# A minibinder on the strand edge of an SRPBCC protein

The binder covered a strand at the C-terminal end of an SRPBCC family protein from Actinomycetota, together with the helical surface beside it. This patch offered backbone groups for strand pairing, several leucines and a rim of charged side chains.

Target sequence: MQAAIIDVDPFDLPEWLGTHDVVWRADAGLSTGHLVRGRLTADPDADLTIECDLLAVDDAYPAPVVDDETRLRVHQAWRHGQVVVGELDSRLVLAVPGTRFGPELVLDALGRLARAVGARAERYAALLRLG

Starting binder, 77 residues: SHRTYRFDGKNVEVPANIAGPIEGIAEKVGEHYVITLRMRTADGEPWALVVQVPSASSIEELEEKKRELIRLIEENQ

Modelled complex:
């Protein structure tokens, strides 16, 4: 029997995403601005695991973690489980895990990412790989 | 790889090897004017681009912006 895919609501993320270091495992690495199906696991406790896609945004965030105000804002968003911090091609990225991203969920996820870095969401576009 | 275009005051990225037609929807989602484009790469992978257009003040204007975005991508691939 194949394991069931669990829907992840990007606006009701598990608390442990903000209280544990997490590790992303995917069949392929993250690409800028798209969904990559995989599994987030809290390290070292593999029992805290969800299958999800990550919605990440490219280059919108290479500067945000260089000043203290932005770092604090990102830490608060992460601590409250609103975003996850990942690495893409040796760059730090912010992402929102979820499933079934349509335009409404994409816009809400971009809002969450923008708030985390003190930006306006309408300045971003999202490129989604649907396959 | 991706191509980057300047559109409505922001950078948008799309796949570099788009094949076939680009289909688009211009709609209001909540308080936002939004373009969603659907496209496929030569290897058959489906993609979507979601772009807010805060400069738009009507669906008619958003449709014009959508056509502009599609033309920008198609003429420069």
């Amino acid at each position: 029997m194949q394991a069931a895919i669990i829907d992840v609501d990007p606006f009701d993320l598990p608390e442990w995403l903000g209280t544990h270091d997490v590790v992303w495992r995917a069949d392929a690495g993250l690409s800028t601005g798209h969904l990559v199906r995989g599994r987030l696991t809290a390290d070292p406790d593999a029992d805290l695991t969800i299958e999800c896609d990550l919605l990440a945004v490219d280059d919108a965030y290479p500067a945000p973690v260089v000043d203290d105000e932005t770092r604090l804002r990102v830490h608060q968003a992460w601590r409250h489980g609103q975003v996850v911090v990942g690495e893409l091609d040796s760059r730090l990225v912010l992402a929102v895990p979820g499933t079934r991203f349509g335009p409404e969920l994409v816009l809400d996820a971009l809002g969450r990412l923008a708030r985390a870095v003190g930006a306006r969401a309408e300045r971003y576009a999202a490129l989604l790989r649907l396959g | 790889s991706h191509r980057t275009y300047r559109f409505d005051g922001k950078n948008v990225e799309v796949p570099a090897n788009i094949a076939g037609p680009i289909e688009g929807i211009a709609e209001k989602v909540g308080e936002h004017y939004v373009i969603t484009l659907r496209m496929r790469t030569a290897d058959g992978e489906p993609w979507a681009l979601v772009v807010q257009v805060p400069s738009a003040s009507s669906i008619e204007e958003l449709e014009e912006k959508k056509r502009e975005l599609i033309r920008l991508i198609e003429e420069n691939q």

All structures here were modelled, and every verdict on binding was a prediction drawn from them, with nothing measured.

At the start, the binder's fifth strand paired with the target through backbone hydrogen bonds from Pro46, Ala48 and Val50 to target Leu130, Leu128 and Ala126, respectively. Each step made substitutions in the parent sequence, meaning the best binder so far. Residues below belong to the binder unless assigned to the target.

## The paired strand and its flanks

The first step changed Pro15 to Asn and Val34 to Lys, and the binder was predicted to fall far short of the parent sequence. Pro15, on the second strand, had rested against target Leu127, and Val34, on the fourth, against target Leu107. The variant could not be placed reliably, perhaps because two nonpolar contacts had turned polar, though neither substitution was tested alone.

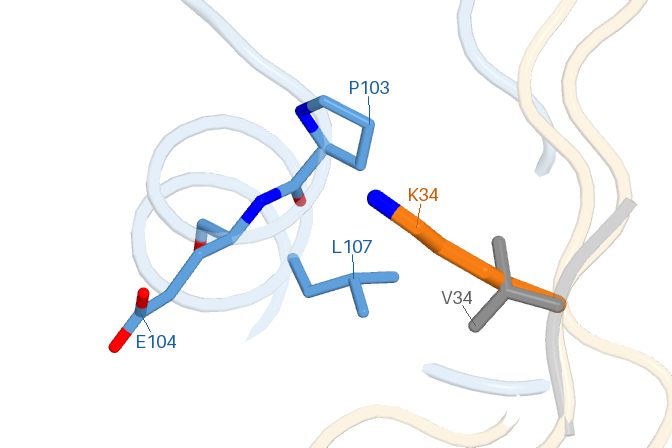
Val34 to Lys, overlaid on the earlier pose near target Pro103, Glu104 and Leu107, with the old side chain gray, the new one orange and target residues blue. Dashes in these pictures mark polar contacts in a single prediction; the text counts only contacts that most of the models share.

Changing Ala48 to Ser gave a complex expected to be much looser. The alanine had nestled against target Leu128 and Leu130, and with serine no convincing pose emerged. A hydroxyl probably found little between those leucines to compensate for shedding water.

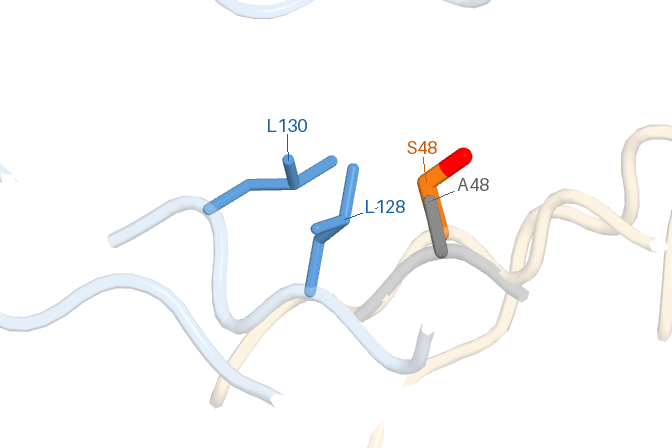
Ala48 to Ser, overlaid on the earlier pose beside target Leu128 and Leu130.

Lys10 to Phe, on the second strand, would by prediction make binding much weaker. The lysine had lain against target Arg123; the ring kept that contact and also reached target Asp21. These contacts did not explain the loss.

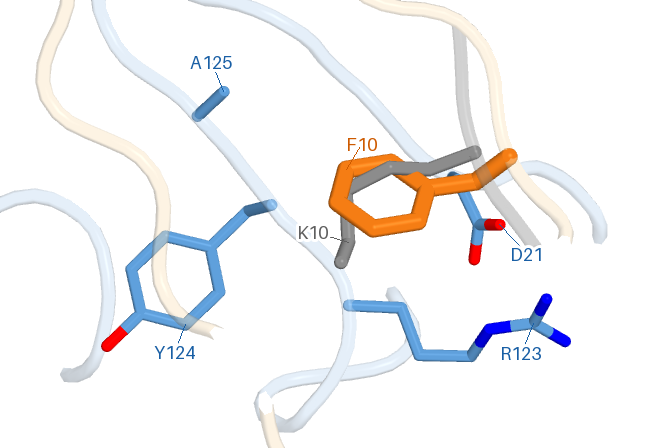
Lys10 to Phe in the new pose, near target Asp21 and Arg123.

Glu13 to Thr, on the same strand, seemed in the model to disfavor complex formation. Both side chains only grazed target Leu127, leaving the cause unclear.

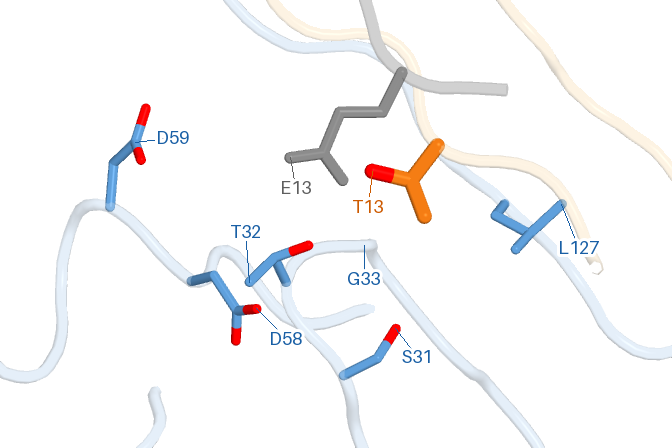
Glu13 to Thr, with target Thr32, Asp58 and Leu127 among the surrounding residues.

With Lys10 to Glu and Ala48 to Tyr in place, the binder was predicted to underperform the parent sequence badly. No dependable pose replaced the old contacts with target Arg123, Leu128 and Leu130. Glutamate might have suited the arginine while tyrosine crowded the leucines, but their effects could not be separated.

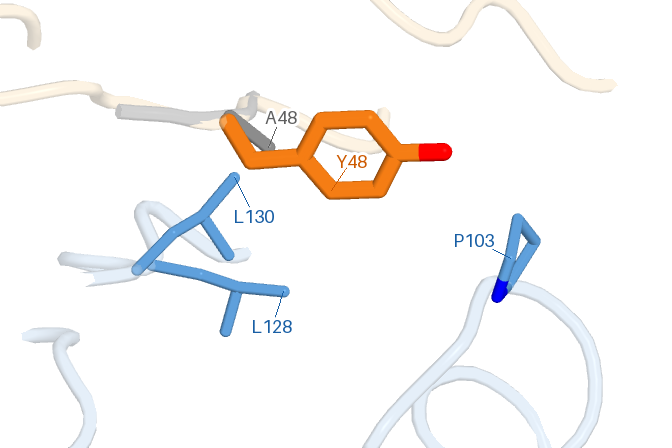
Ala48 to Tyr, overlaid on the earlier pose near target Pro103, Leu128 and Leu130.

The complex bearing Val34 to Ala and Ala48 to Asp was computed to be looser. Ala34 no longer reached target Leu107, and the binder slid so that Asp48 took over Pro46's backbone bond to target Leu130. Pro15 left target Leu127, while Glu13 met target Arg25 and Val50 met target Leu128. The slip may have spared the carboxylate from burial.

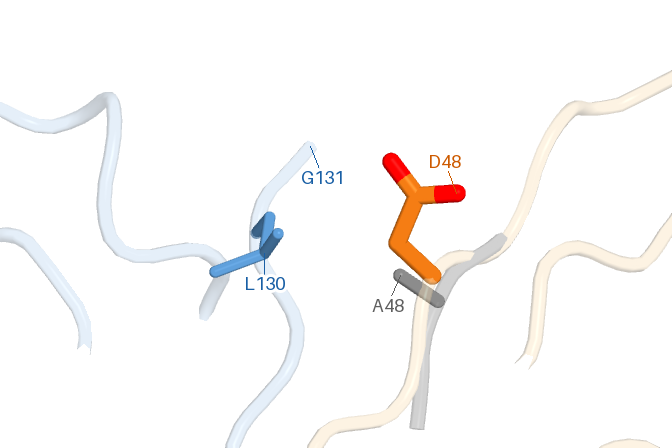
Ala48 to Asp in the new pose, beside target Leu130 and Gly131.

## Along the fifth strand and into the loop

Trp47 to Tyr together with Lys66 to Met was predicted to make binding far weaker. Trp47 had spanned target Leu127, Leu128 and Arg129, whereas Lys66, in the helix, had no lasting target contact. The variant's pose was uncertain, and the smaller ring was the more obvious suspect.

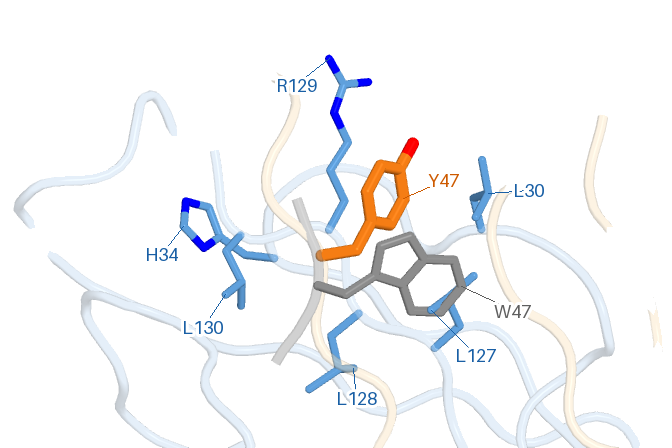
Trp47 to Tyr, near target His34, Leu127, Leu128 and Arg129.

Relative to the parent sequence, Pro54 to Tyr appeared to disfavor the modelled complex strongly. This loop position still touched target Glu122 and gained a hydrogen bond to its backbone, but Ala48 lost its packing against target Leu128. That loss, or the loss of proline's rigidity, may have outweighed the new bond.

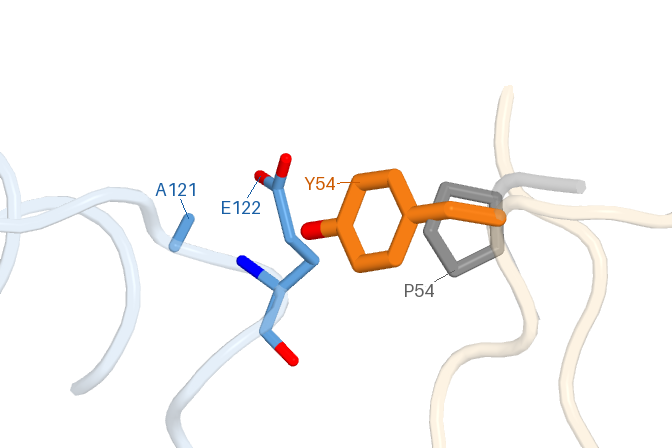
Pro54 to Tyr in the new pose, beside target Ala121 and Glu122.

With Gln52 to Val, the binder's predicted performance dropped far below that of the parent sequence. Glutamine had bridged target Leu107 and Glu122, and the variant had no trustworthy placement. Valine suits strands, but it may have been too short here.

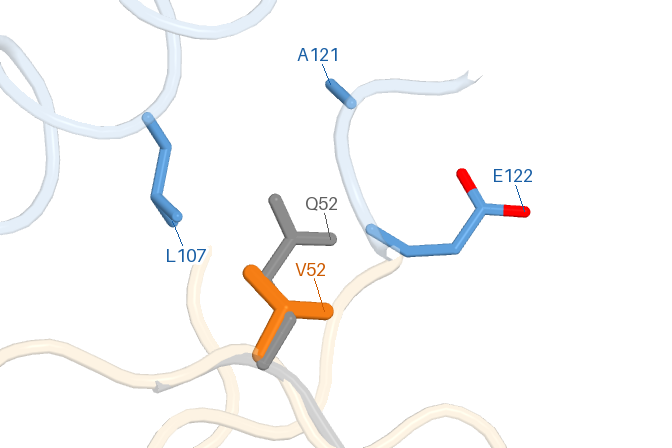
Gln52 to Val, overlaid on the earlier pose near target Leu107, Ala121 and Glu122.

Ala48 to Val yielded a complex modelled as much looser. Valine preserved the backbone bond to target Leu128 and the contact with target Leu130, yet lost the packing against the former. Together with the serine result, this suggested a site suited to something both small and nonpolar.

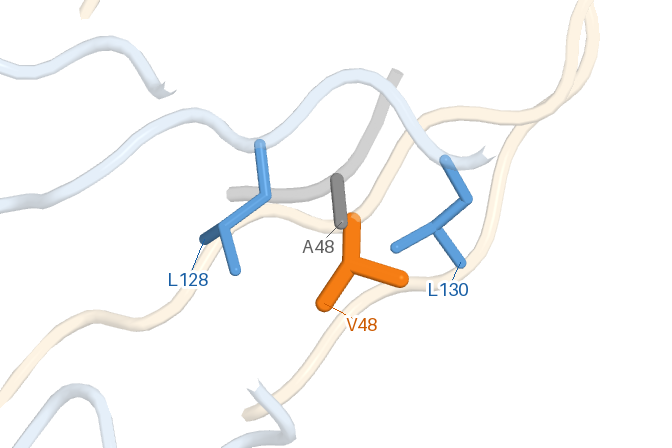
Ala48 to Val, beside target Leu128 and Leu130.

Trp47 to Tyr alone would, on this prediction, weaken binding greatly. Again no pose was reliable, so the damage did not require Met66. Tyrosine presumably could not replace the indole's broad coverage of target Leu127 through Arg129.

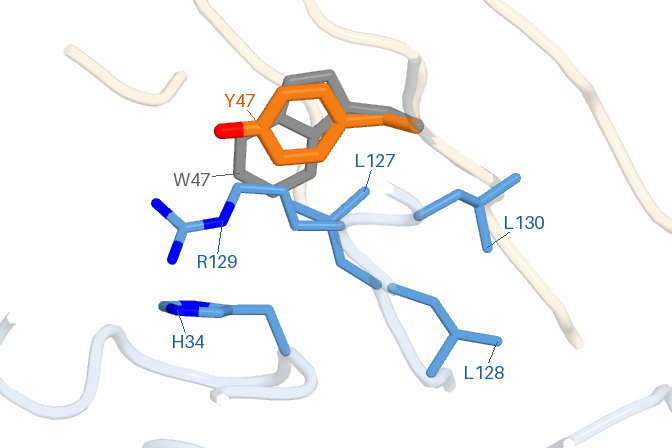
Trp47 to Tyr, overlaid on the earlier pose along target Leu127 through Leu130.

Glu27 to Asp combined with Leu49 to Asn seemed, by computation, to work heavily against complex formation. Glu27, on the third strand, had no persistent target partner, while Leu49 had leaned on target Leu127. Losing that hydrophobic pairing was the likelier cause, though the two changes came together and left no credible pose to inspect.

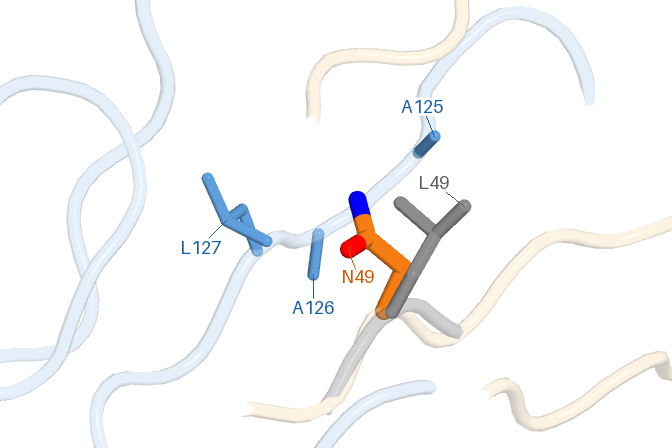
Leu49 to Asn, overlaid on the earlier pose near target Ala125, Ala126 and Leu127.

With Val51 to Lys, the binder was expected to trail the parent sequence by a wide margin. Valine had only brushed target Ala125, yet the variant found no well-defined position. A long, charged side chain may have disturbed the strand pairing or the binder's own fold.

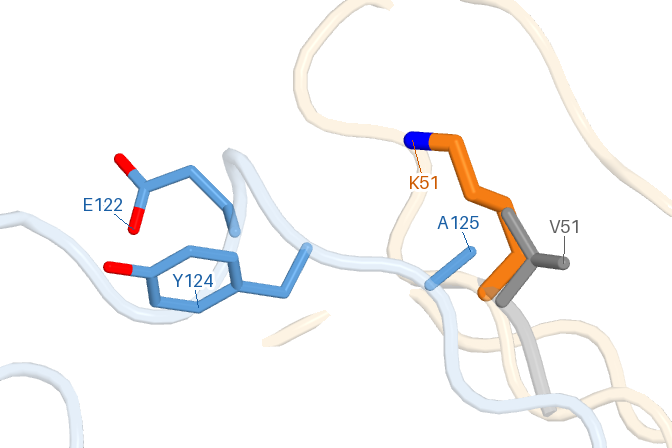
Val51 to Lys, near target Glu122, Tyr124 and Ala125.

## Facing the target helix

The complex carrying Ala48 to Pro and Val50 to Phe was predicted to be far looser. Proline, which has no amide hydrogen, made no backbone bond to target Leu128. In a shifted pose, Phe50 bonded there instead of to target Ala126, and traded target Leu107 for target Pro103, Leu128 and Leu130. His32 gained a hydrogen bond to target Asp108, but Pro15 and Val34 lost their leucine contacts and Pro46 its backbone bond. The altered strand register probably cost more than it returned.

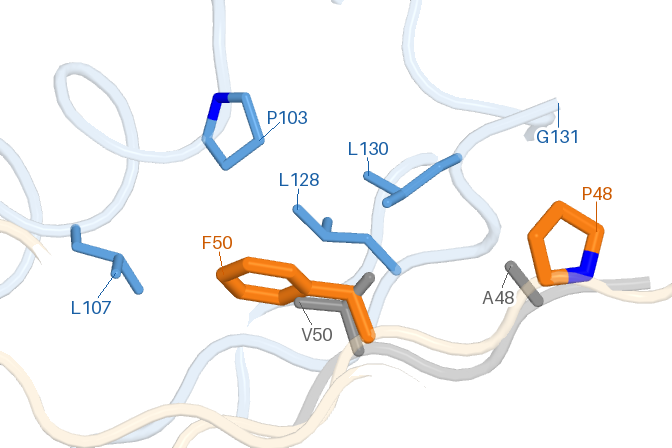
Ala48 to Pro and Val50 to Phe in the new pose, near target Pro103, Leu107, Leu128 and Leu130.

Thr36 to Lys, on the fourth strand, was computed to make binding weaker. Threonine had scarcely reached target Pro103, whereas lysine formed a salt bridge with target Glu104. However, Glu27 now also lay near that glutamate, and their repulsion may have outweighed the gain. The starting design was still the parent sequence.

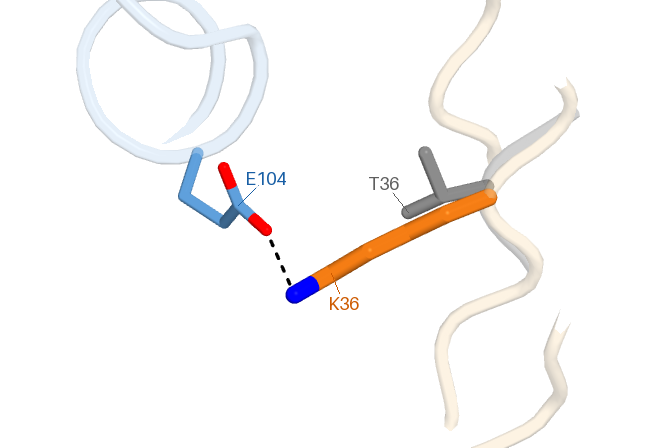
Thr36 to Lys in the new pose, beside target Glu104.

## The face around target Leu127

His2 to Phe together with Pro15 to Asn seemed in the model to favor complex formation strongly, and this variant became the parent sequence. On the first strand, histidine had only skimmed target Thr32 and Leu127; phenylalanine settled against target Arg25 and Leu127. Asn15 kept just a trace of proline's contact with that leucine, while Ala48 lost its packing with target Leu128 and Gln52 with target Leu107. The ring plausibly drove the gain, since it suits both a leucine and an arginine's flat face, but neither substitution was isolated.

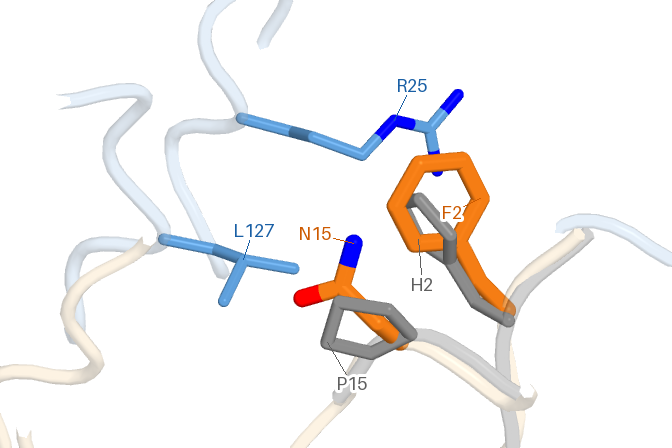
His2 to Phe and Pro15 to Asn in the new pose, beside target Arg25 and Leu127.

With Phe2 to Glu in place, the binder was predicted to do far worse than the new parent sequence, so Phe2 stayed. Glutamate held neither target Arg25 nor Leu127, and Val51 lost contact with target Ala125. This suggested that packing mattered more here than a charge complementary to the arginine.

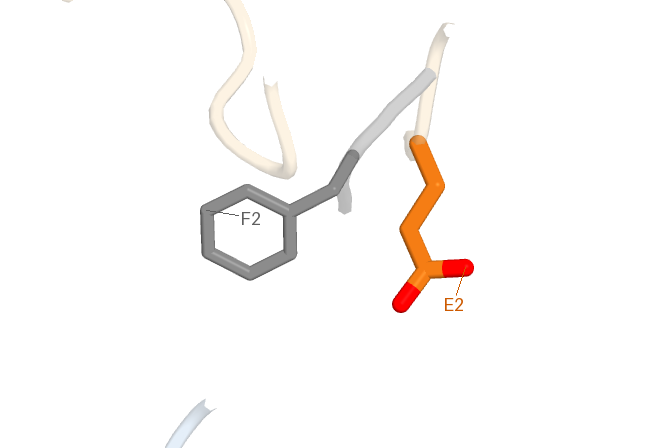
Phe2 to Glu, with the earlier binder overlaid on the new pose.

Val14 to Ala gave a complex expected to be tighter, and the substitution was carried forward. This second-strand position made only glancing contact with target Leu127 before and after, so the contacts offered no explanation.

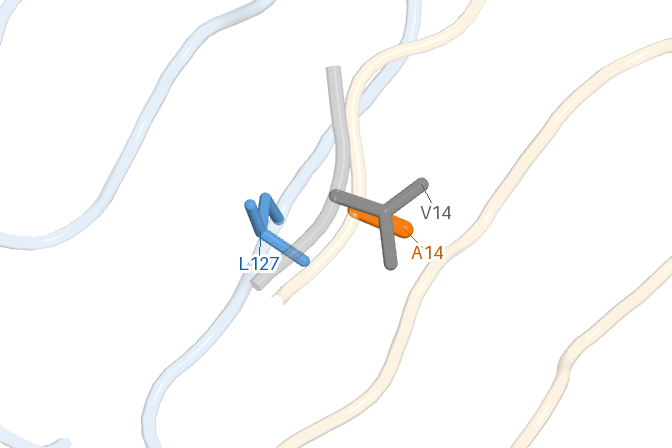
Val14 to Ala, near target Leu127.

## The whole interface

The best design combined His2 to Phe, Val14 to Ala and Pro15 to Asn, and was predicted to bind far better than the start.

Final sequence: SFRTYRFDGKNVEANANIAGPIEGIAEKVGEHYVITLRMRTADGEPWALVVQVPSASSIEELEEKKRELIRLIEENQ

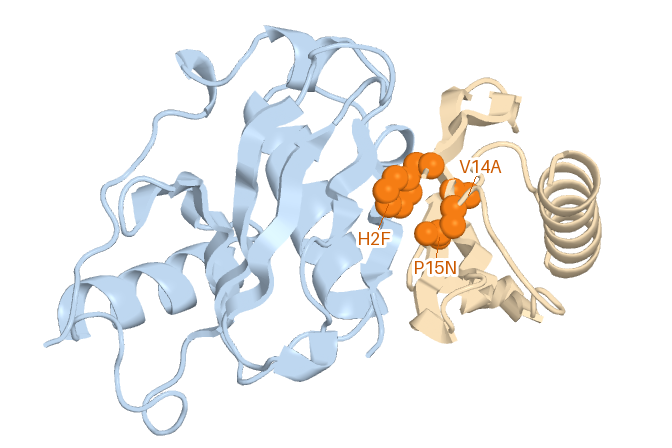
The final complex, with the target pale blue, the binder pale orange and the side chains of Phe2, Ala14 and Asn15 as orange spheres.

The predictions favored a binder strand held in register, with positions 46, 48 and 50 bonded to the backbone of target Leu130, Leu128 and Ala126. Along it they preferred a broad tryptophan at 47, a small nonpolar alanine at 48, valine at 51 and the reach of glutamine at 52, followed by proline at 54. Hydrophobic side chains flanked the pairing: Val34 and Val50 covered target Leu107, while Leu49 and the aromatic Phe2 covered target Leu127. At the rim, Glu13 and Glu45 formed salt bridges with target Arg25 and Arg129, and lysine at 10 and alanine at 14 were preferred for reasons the contacts left open.

They argued against bulk or polarity at 48, a smaller ring at 47, glutamate at 2, lysine at 51 and changes that shifted the register. An added hydrogen bond or salt bridge brought no predicted benefit when it came with lost packing or a nearby like charge.